# Side-chain swaps in a minibinder against an Activator of Hsp90 ATPase homologue protein

The target is the Activator of Hsp90 ATPase homologue 1/2-like C-terminal domain-containing protein from a Chloroflexota bacterium.

Target sequence: MSNPKLEYQAYVRTTPGKLWDAITSPEQTRQYFYGLAVTSDWKPGASIKHLFPDGKSQVEGKVLEVEPGRKIVHTFATTGSTDGASRVTWEIQPMGAVTLLTLTHDDFDGETDTYRSVARGWNPVVSGLKTLLETGKPLEIPAPETAATG

Starting binder sequence: SKLEKARDKILELLEEYFKTRDKKVKEEILEILRNSVLEVMKRTGGGALNKQLLTGNYKIGLLVPQMKTEEDYKKVVEKVEKFFKFLEKQ

Backbone model:
């Protein structure tokens, strides 16, 4: 049985530069990436961290490749997990009035807990990124209403 | 429960932070909140629920240092109570 791979694509009404900025700017990632600030020097070998508001990390890794405005490859390891690191690739393809984002997550050591979590976890991130870039506002996913009536 | 104790401690610290503006008190609130969210996430297995959990942590984490008025304080208390009711259901 081959190791699992995940791929997500979105056509976004934006420029390659704006998409790059949204992926690499902690202030923007907080708005679409679960409130996490994604921070890195964005050079091969640099660390990449996904930070809670108090500065602690949920996910860490290392940057493997950077092609400014076009591609980032980094590793992905959930803090506290015994799963091995996996690999995330962000690719940006200009297509005139739109830009195509391709997000690939692979190099899992089988169907790990990390794989199961991110398989459902990337879709809200990609949707939120598209909404932020196209509207200037974060995507809000409503909380269950039953607790609100008290 | 562990979540009920965390909620009660955050509520106590919110009152203290509102009165004193001691940044160590704020940092303790944020830490307890984060740990509560991470504990629930271990039980739930990911997906859209994890987005709701992490977003709730982020939104409350922004509101705490922004409290200025008694009305702000009351709103933060209500959001913490509602969020912990949500956590307890998971």
């Amino acid at each position: 049985m081959s190791n699992p791979k995940l791929e997500y694509q979105a056509y976004v009404r934006t420029t390659p530069g704006k998409l790059w900025d949204a992926i690499t700017s902690p202030e923007q990632t907080r708005q679409y990436f679960y409130g996490l600030a994604v921070t890195s020097d964005w050079k091969p070998g640099a660390s990449i961290k996904h930070l809670f508001p108090d500065g602690k990390s949920q996910v860490e890794g290392k940057v493997l490749e950077v092609e400014p405005g076009r591609k980032i490859v980094h590793t992905f390891a959930t803090t506290g997990s015994t799963d091995g690191a996996s690999r995330v690739t962000w690719e940006i393809q200009p297509m005139g009035a739109v830009t195509l984002l391709t997000l690939t997550h692979d190099d899992f050591d089988g169907e790990t807990d990390t794989y199961r979590s991110v398989a459902r976890g990337w879709n809200p991130v990609v949707s939120g990124l598209k909404t932020l870039l196209e509207t200037g506002k974060p995507l809000e996913i409503p909380a269950p209403e039953t607790a609100a009536t008290g | 429960s562990k979540l009920e104790k965390a909620r009660d401690k955050i509520l106590e610290l919110l009152e203290e932070y509102f009165k004193t503006r001691d940044k160590k008190v704020k940092e303790e609130i944020l830490e307890i909140l984060r740990n509560s969210v991470l504990e629930v996430m271990k039980r739930t297995g990911g997906g859209a629920l994890n987005k709701q959990l992490l977003t709730g942590n982020y939104k409350i984490g922004l509101l705490v240092p922004q409290m200025k008025t008694e009305e702000d304080y009351k709103k933060v208390v209500e959001k913490v109570e509602k969020f912990f009711k949500f956590l307890e259901k998971q």

Nothing here has been measured: every structure and every effect on binding is a computational prediction.

## 1. Tyr58→Leu/Phe86→Val

Computed binding goes down with Tyr58→Leu/Phe86→Val, so the starting binder remains the working design. Its Tyr58, on helix 3, lies against target Arg30, Gly35 and Pro53, while its Phe86, on helix 4, meets target Pro144. With both rings replaced by smaller aliphatic groups, the binder cannot be placed reliably. This mutant alone cannot apportion the blame.

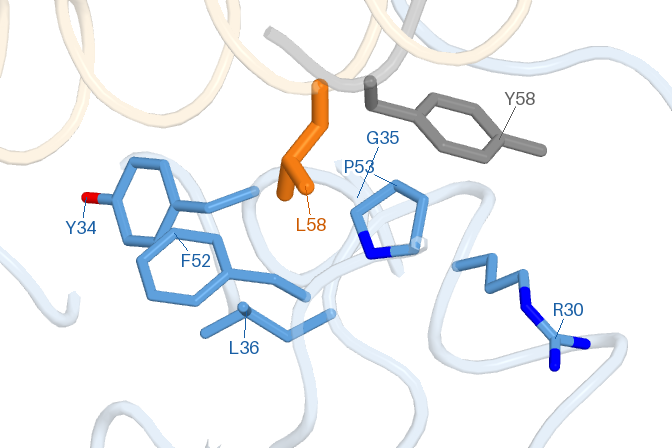
Tyr58→Leu, with the old side chain gray, the new one orange, and target residues including Arg30, Gly35 and Pro53 blue. Dashes in these pictures mark polar contacts in a single prediction; the text counts only contacts that most of the models share.

## 2. Asn57→Ile

Asn57→Ile, on helix 3, is predicted to impair binding and is dropped. The asparagine only grazes target Phe52 and Pro53. A hydrophobic replacement might seem suited to those neighbours, but the mutant's docking is uncertain, and the contacts do not explain the loss.

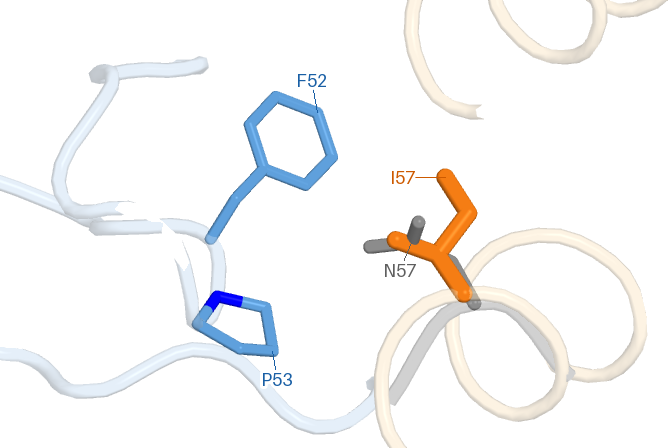
Asn57→Ile beside target Phe52 and Pro53.

## 3. Tyr58→Leu

On its own, Tyr58→Leu gives a predicted loss. Again no dependable complex emerges, so this swap does harm even with binder Phe86 intact. Leucine probably lacks the reach and flat face that let tyrosine cover target Arg30, Gly35 and Pro53.

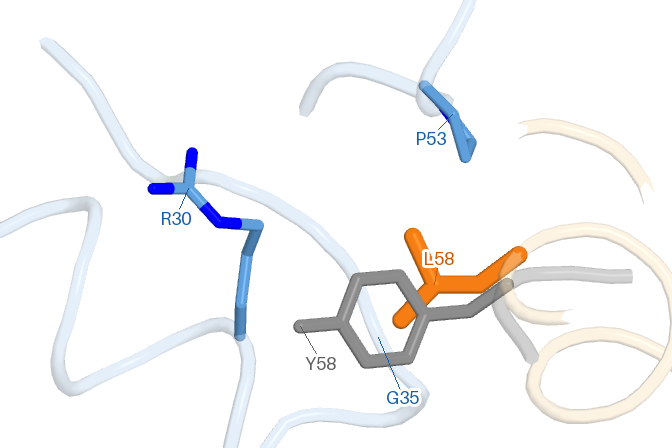
Tyr58→Leu with target Arg30, Gly35 and Pro53.

## 4. Arg34→Asn

With Arg34→Asn, on helix 2, computed binding goes down. The arginine rests against target Phe52, Asp54 and Lys56 and forms a salt bridge with the aspartate. Short, neutral asparagine can supply neither that reach nor that charge, which may be why the mutant finds no convincing position.

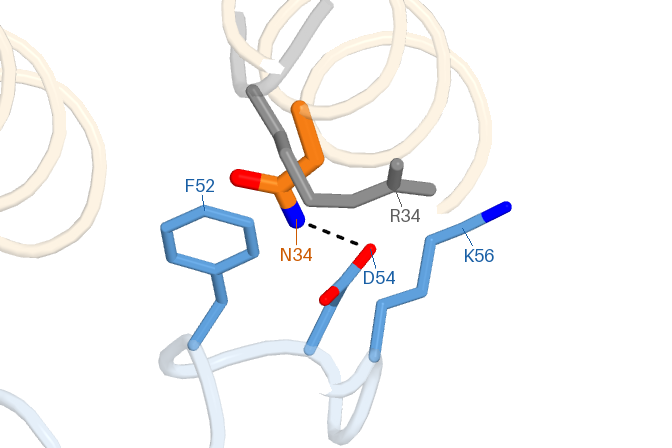
Arg34→Asn facing target Phe52, Asp54 and Lys56.

## 5. Leu38→Phe

Leu38→Phe leaves computed binding about level and is not kept. This helix 2 side chain trades target Phe52 for Thr79 as the binder shifts. The backbone of binder Ala48 gains hydrogen bonds to target Gln58 and Ser117, and binder Leu49 reaches target Phe33, but binder Tyr58 leaves target Arg30. The gains and losses appear to cancel.

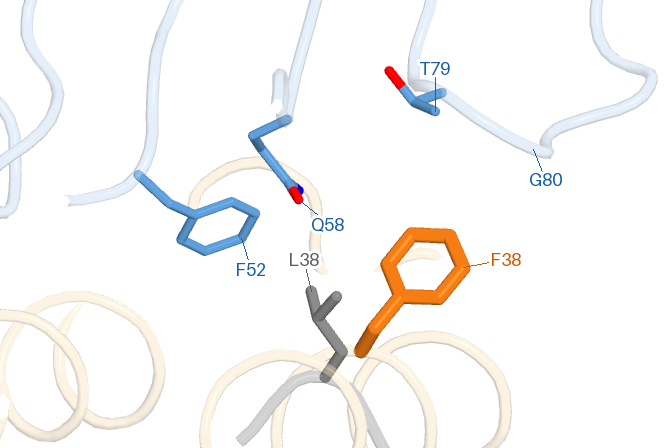
Leu38→Phe among target Phe52, Gln58, Thr79 and Gly80.

## 6. Lys82→Glu

Lys82→Glu is predicted to make little difference, and lysine stays. Neither side chain at this helix 4 position engages the target consistently, so the charge reversal presumably has little to act on.

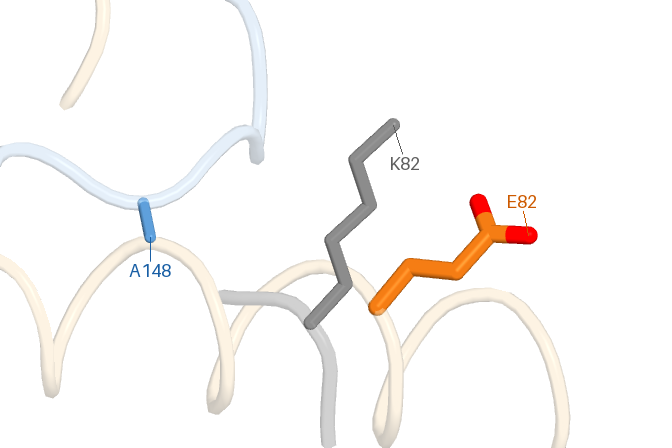
Lys82→Glu shown with target Ala148.

## 7. Leu30→Tyr

Computed binding hardly moves with Leu30→Tyr, which is not adopted. The leucine, on helix 2, leans on target Asp54. The mutant's placement is too doubtful to say what tyrosine does there, or whether the ring really fits.

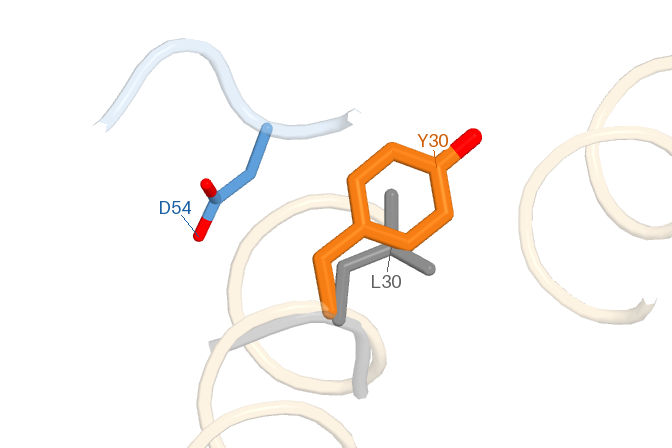
Leu30→Tyr next to target Asp54.

## 8. Leu54→Phe

A predicted loss follows Leu54→Phe, on helix 3. The leucine nestles against the rings of target Tyr34 and Phe52, whereas the mutant has no well-defined binding mode. Phenylalanine is also hydrophobic, so its bulk and rigid shape are the likelier problem.

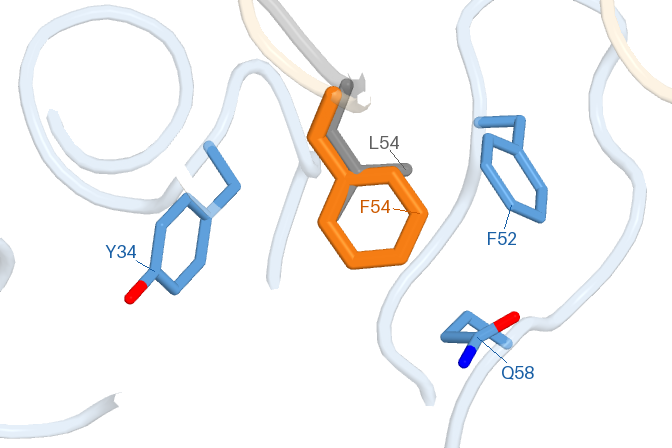
Leu54→Phe with target Tyr34, Phe52 and Gln58.

## 9. Gly45→Lys

Gly45→Lys is neutral in the prediction, and the working design stands. This loop glycine just brushes target Ser117. Lysine finds no lasting partner, so its added length and charge seem to go unused.

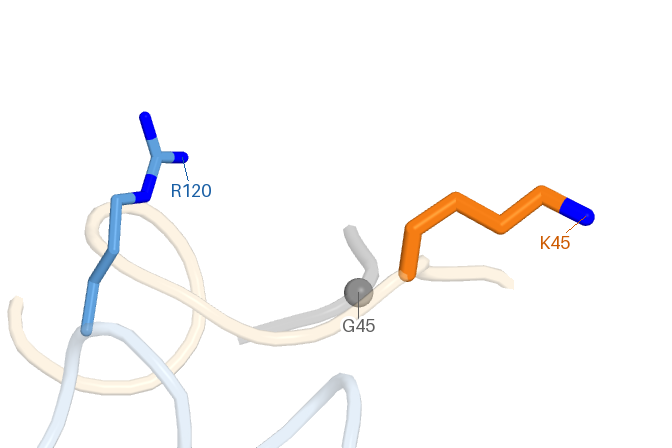
Gly45→Lys shown with target Arg120.

## 10. Lys59→Arg

After Lys59→Arg, computed binding is essentially unchanged, and the swap is left behind. Both side chains form a salt bridge from helix 3 to target Glu140, suggesting that either positive group serves.

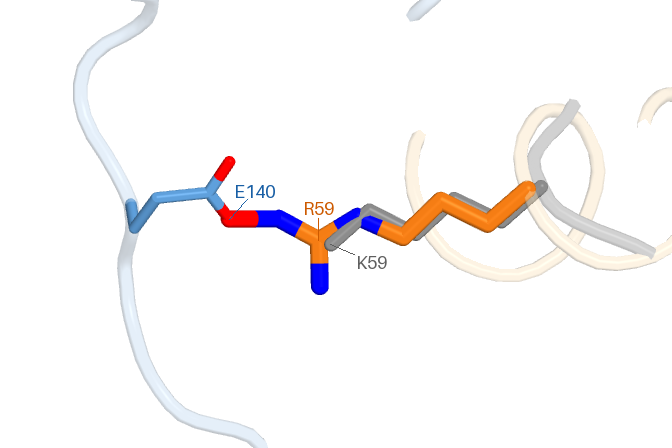
Lys59→Arg opposite target Glu140.

## 11. Arg34→His/Phe86→Leu

Arg34→His/Phe86→Leu is predicted to impair binding. Histidine is short and mostly uncharged, a poor substitute in the salt bridge to target Asp54, and leucine removes the ring that meets target Pro144. The modelled complex is unreliable, and either swap, or both, could be responsible.

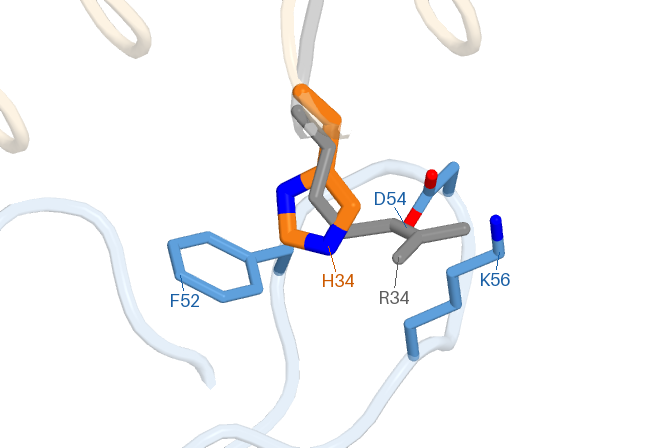
Arg34→His near target Phe52, Asp54 and Lys56.

## 12. Arg34→Lys

Arg34→Lys brings a predicted loss. The positive charge survives, yet the binder no longer docks convincingly. Charge alone therefore seems insufficient: arginine's longer reach and flat guanidinium group may be what lets it both lie against target Phe52 and pair with target Asp54.

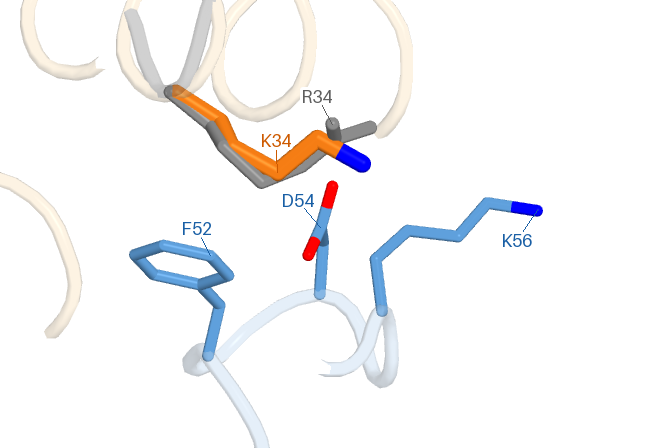
Arg34→Lys, with the mutant superposed on the working design's pose, by target Phe52, Asp54 and Lys56.

## 13. Leu54→Glu

Computed binding falls with Leu54→Glu. The mutant's position is unresolved, but in the original arrangement a carboxylate would face target Tyr34 and Phe52, where shedding its water should be costly. Taken with the phenylalanine result, this suggests the site selects for both hydrophobicity and shape.

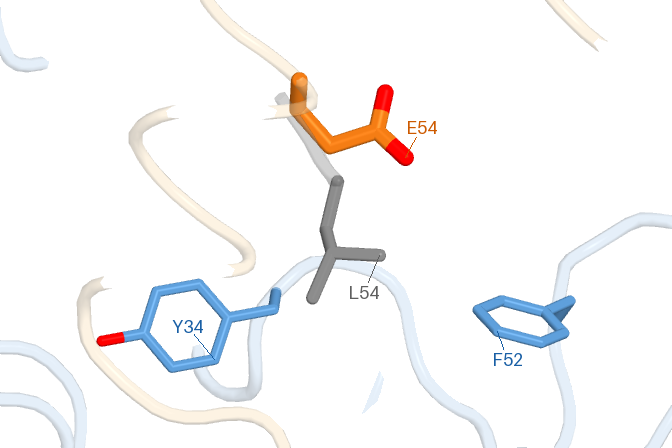
Leu54→Glu beside target Tyr34 and Phe52.

## 14. Arg34→Glu

Arg34→Glu sends computed binding down. An acid replaces the partner of target Asp54, plausibly turning attraction into repulsion, and no trustworthy complex results. Since asparagine, histidine and lysine also lose, the shared cause is more likely the missing arginine, which the working design retains.

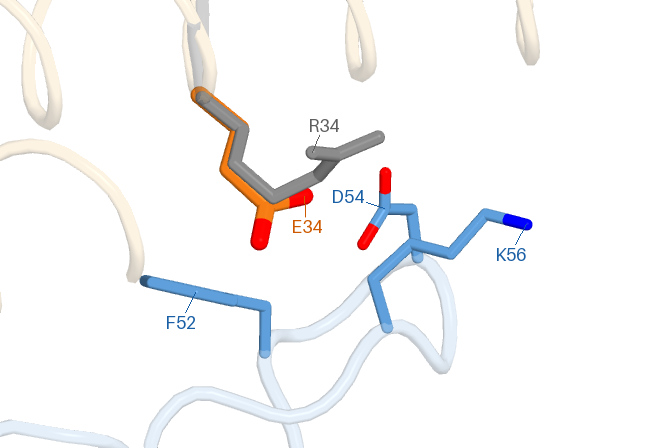
Arg34→Glu, with the mutant overlaid on the working design's pose, near target Phe52, Asp54 and Lys56.

## 15. Leu49→Phe

Leu49→Phe produces a large predicted gain and becomes the working design. The leucine, in the loop before helix 3, has no persistent contact with the target. Phenylalanine settles among target Phe33, Tyr34, Phe76, Val118, Gly121 and Trp122, and its backbone hydrogen-bonds to target Ser117.

The binder shifts as well. Its Ala48 gains a backbone hydrogen bond to target Gln58 and tucks against target Phe76 and Thr78, while its Arg34 loses packing against target Asp54. The likely explanation is that the ring fills an aromatic pocket, burying hydrophobic surface and holding the loop where its backbone can bond.

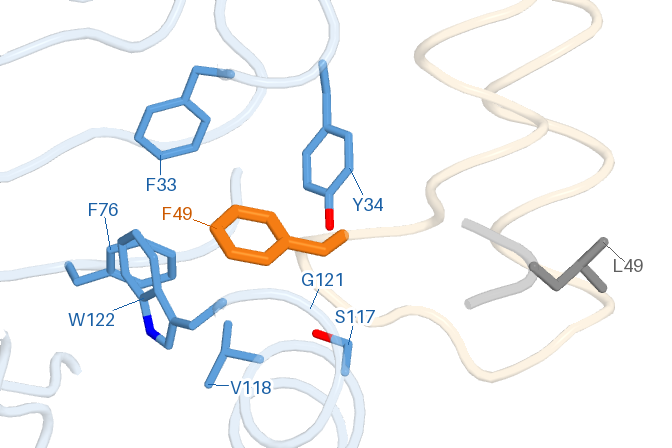
Leu49→Phe, with the old binder superposed on the new pose, amid target Phe33, Tyr34, Phe76, Ser117, Val118, Gly121 and Trp122.

## 16. Lys51→Arg

Lys51→Arg is predicted to improve binding and is carried forward alongside Phe49. At this helix 3 position, both side chains lie against target Tyr34, Pro124 and Ile141. Elsewhere, binder Arg34 recovers its packing with target Asp54. The broader guanidinium may fit the surface better, though the unchanged neighbours leave the cause uncertain.

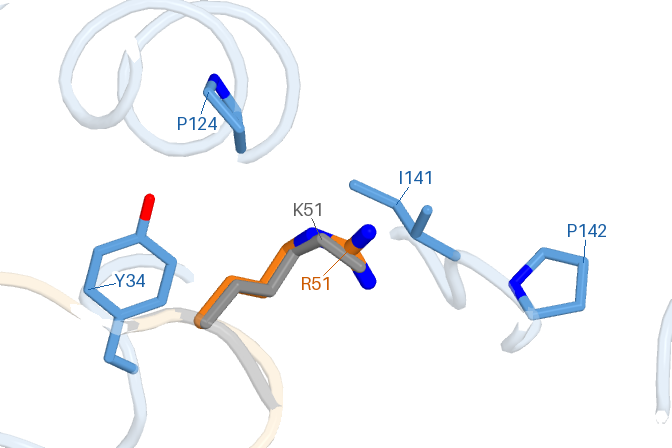
Lys51→Arg among target Tyr34, Pro124, Ile141 and Pro142.

## 17. Asn35→Glu/Gly61→Ala

Computed binding goes up with Asn35→Glu/Gly61→Ala, and both swaps join the working design. Position 35, on helix 2, has no regular target partner before or after. On helix 3, the new Ala61 methyl meets target Pro53, which binder Leu30 now also touches. Alanine generally stabilizes a helix better than glycine, as glutamate does relative to asparagine, so packing and helix stability could both contribute. Neither swap is tested alone, so neither can take the credit.

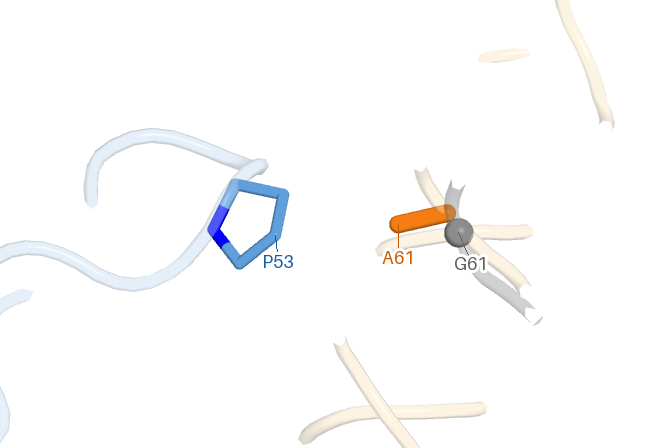
Gly61→Ala next to target Pro53.

## The resulting design

The best design overall carries Asn35→Glu/Leu49→Phe/Lys51→Arg/Gly61→Ala. It shows a large predicted gain over the start, and its interface is modelled with confidence.

Final binder sequence: SKLEKARDKILELLEEYFKTRDKKVKEEILEILRESVLEVMKRTGGGAFNRQLLTGNYKIALLVPQMKTEEDYKKVVEKVEKFFKFLEKQ

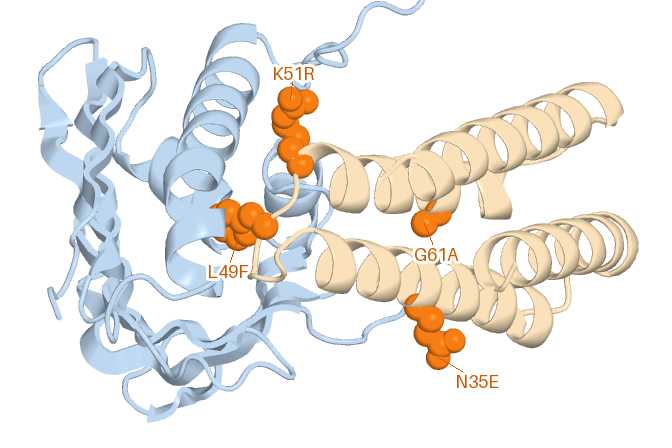
The whole final complex, with the target pale blue, the binder pale orange, and side chains that differ from the start as orange spheres.

## What this target wants from a binder

Above all, the predictions favor phenylalanine at binder position 49, seated in the pocket around target Phe33, Tyr34, Phe76 and Trp122. Beside it, the backbone of binder Ala48 bonds to target Gln58 and Ser117.

Along binder helix 3, they favor arginine over lysine at 51, a moderately sized hydrophobe such as leucine at 54, and tyrosine at 58. Either lysine or arginine at 59 pairs with target Glu140. Alanine at 61, against target Pro53, is favored in combination with glutamate at binder position 35. On helix 2, they favor arginine specifically at 34, paired with target Asp54 and flanked by binder Leu30 and Leu38.

The binder swaps to avoid, by these predictions, are replacing Arg34 even with lysine, putting a ring or an acid at 54, trimming Tyr58 to leucine, and placing isoleucine at 57. Larger rings at 30 or 38, and charge changes at 45 or 82, bring no expected benefit.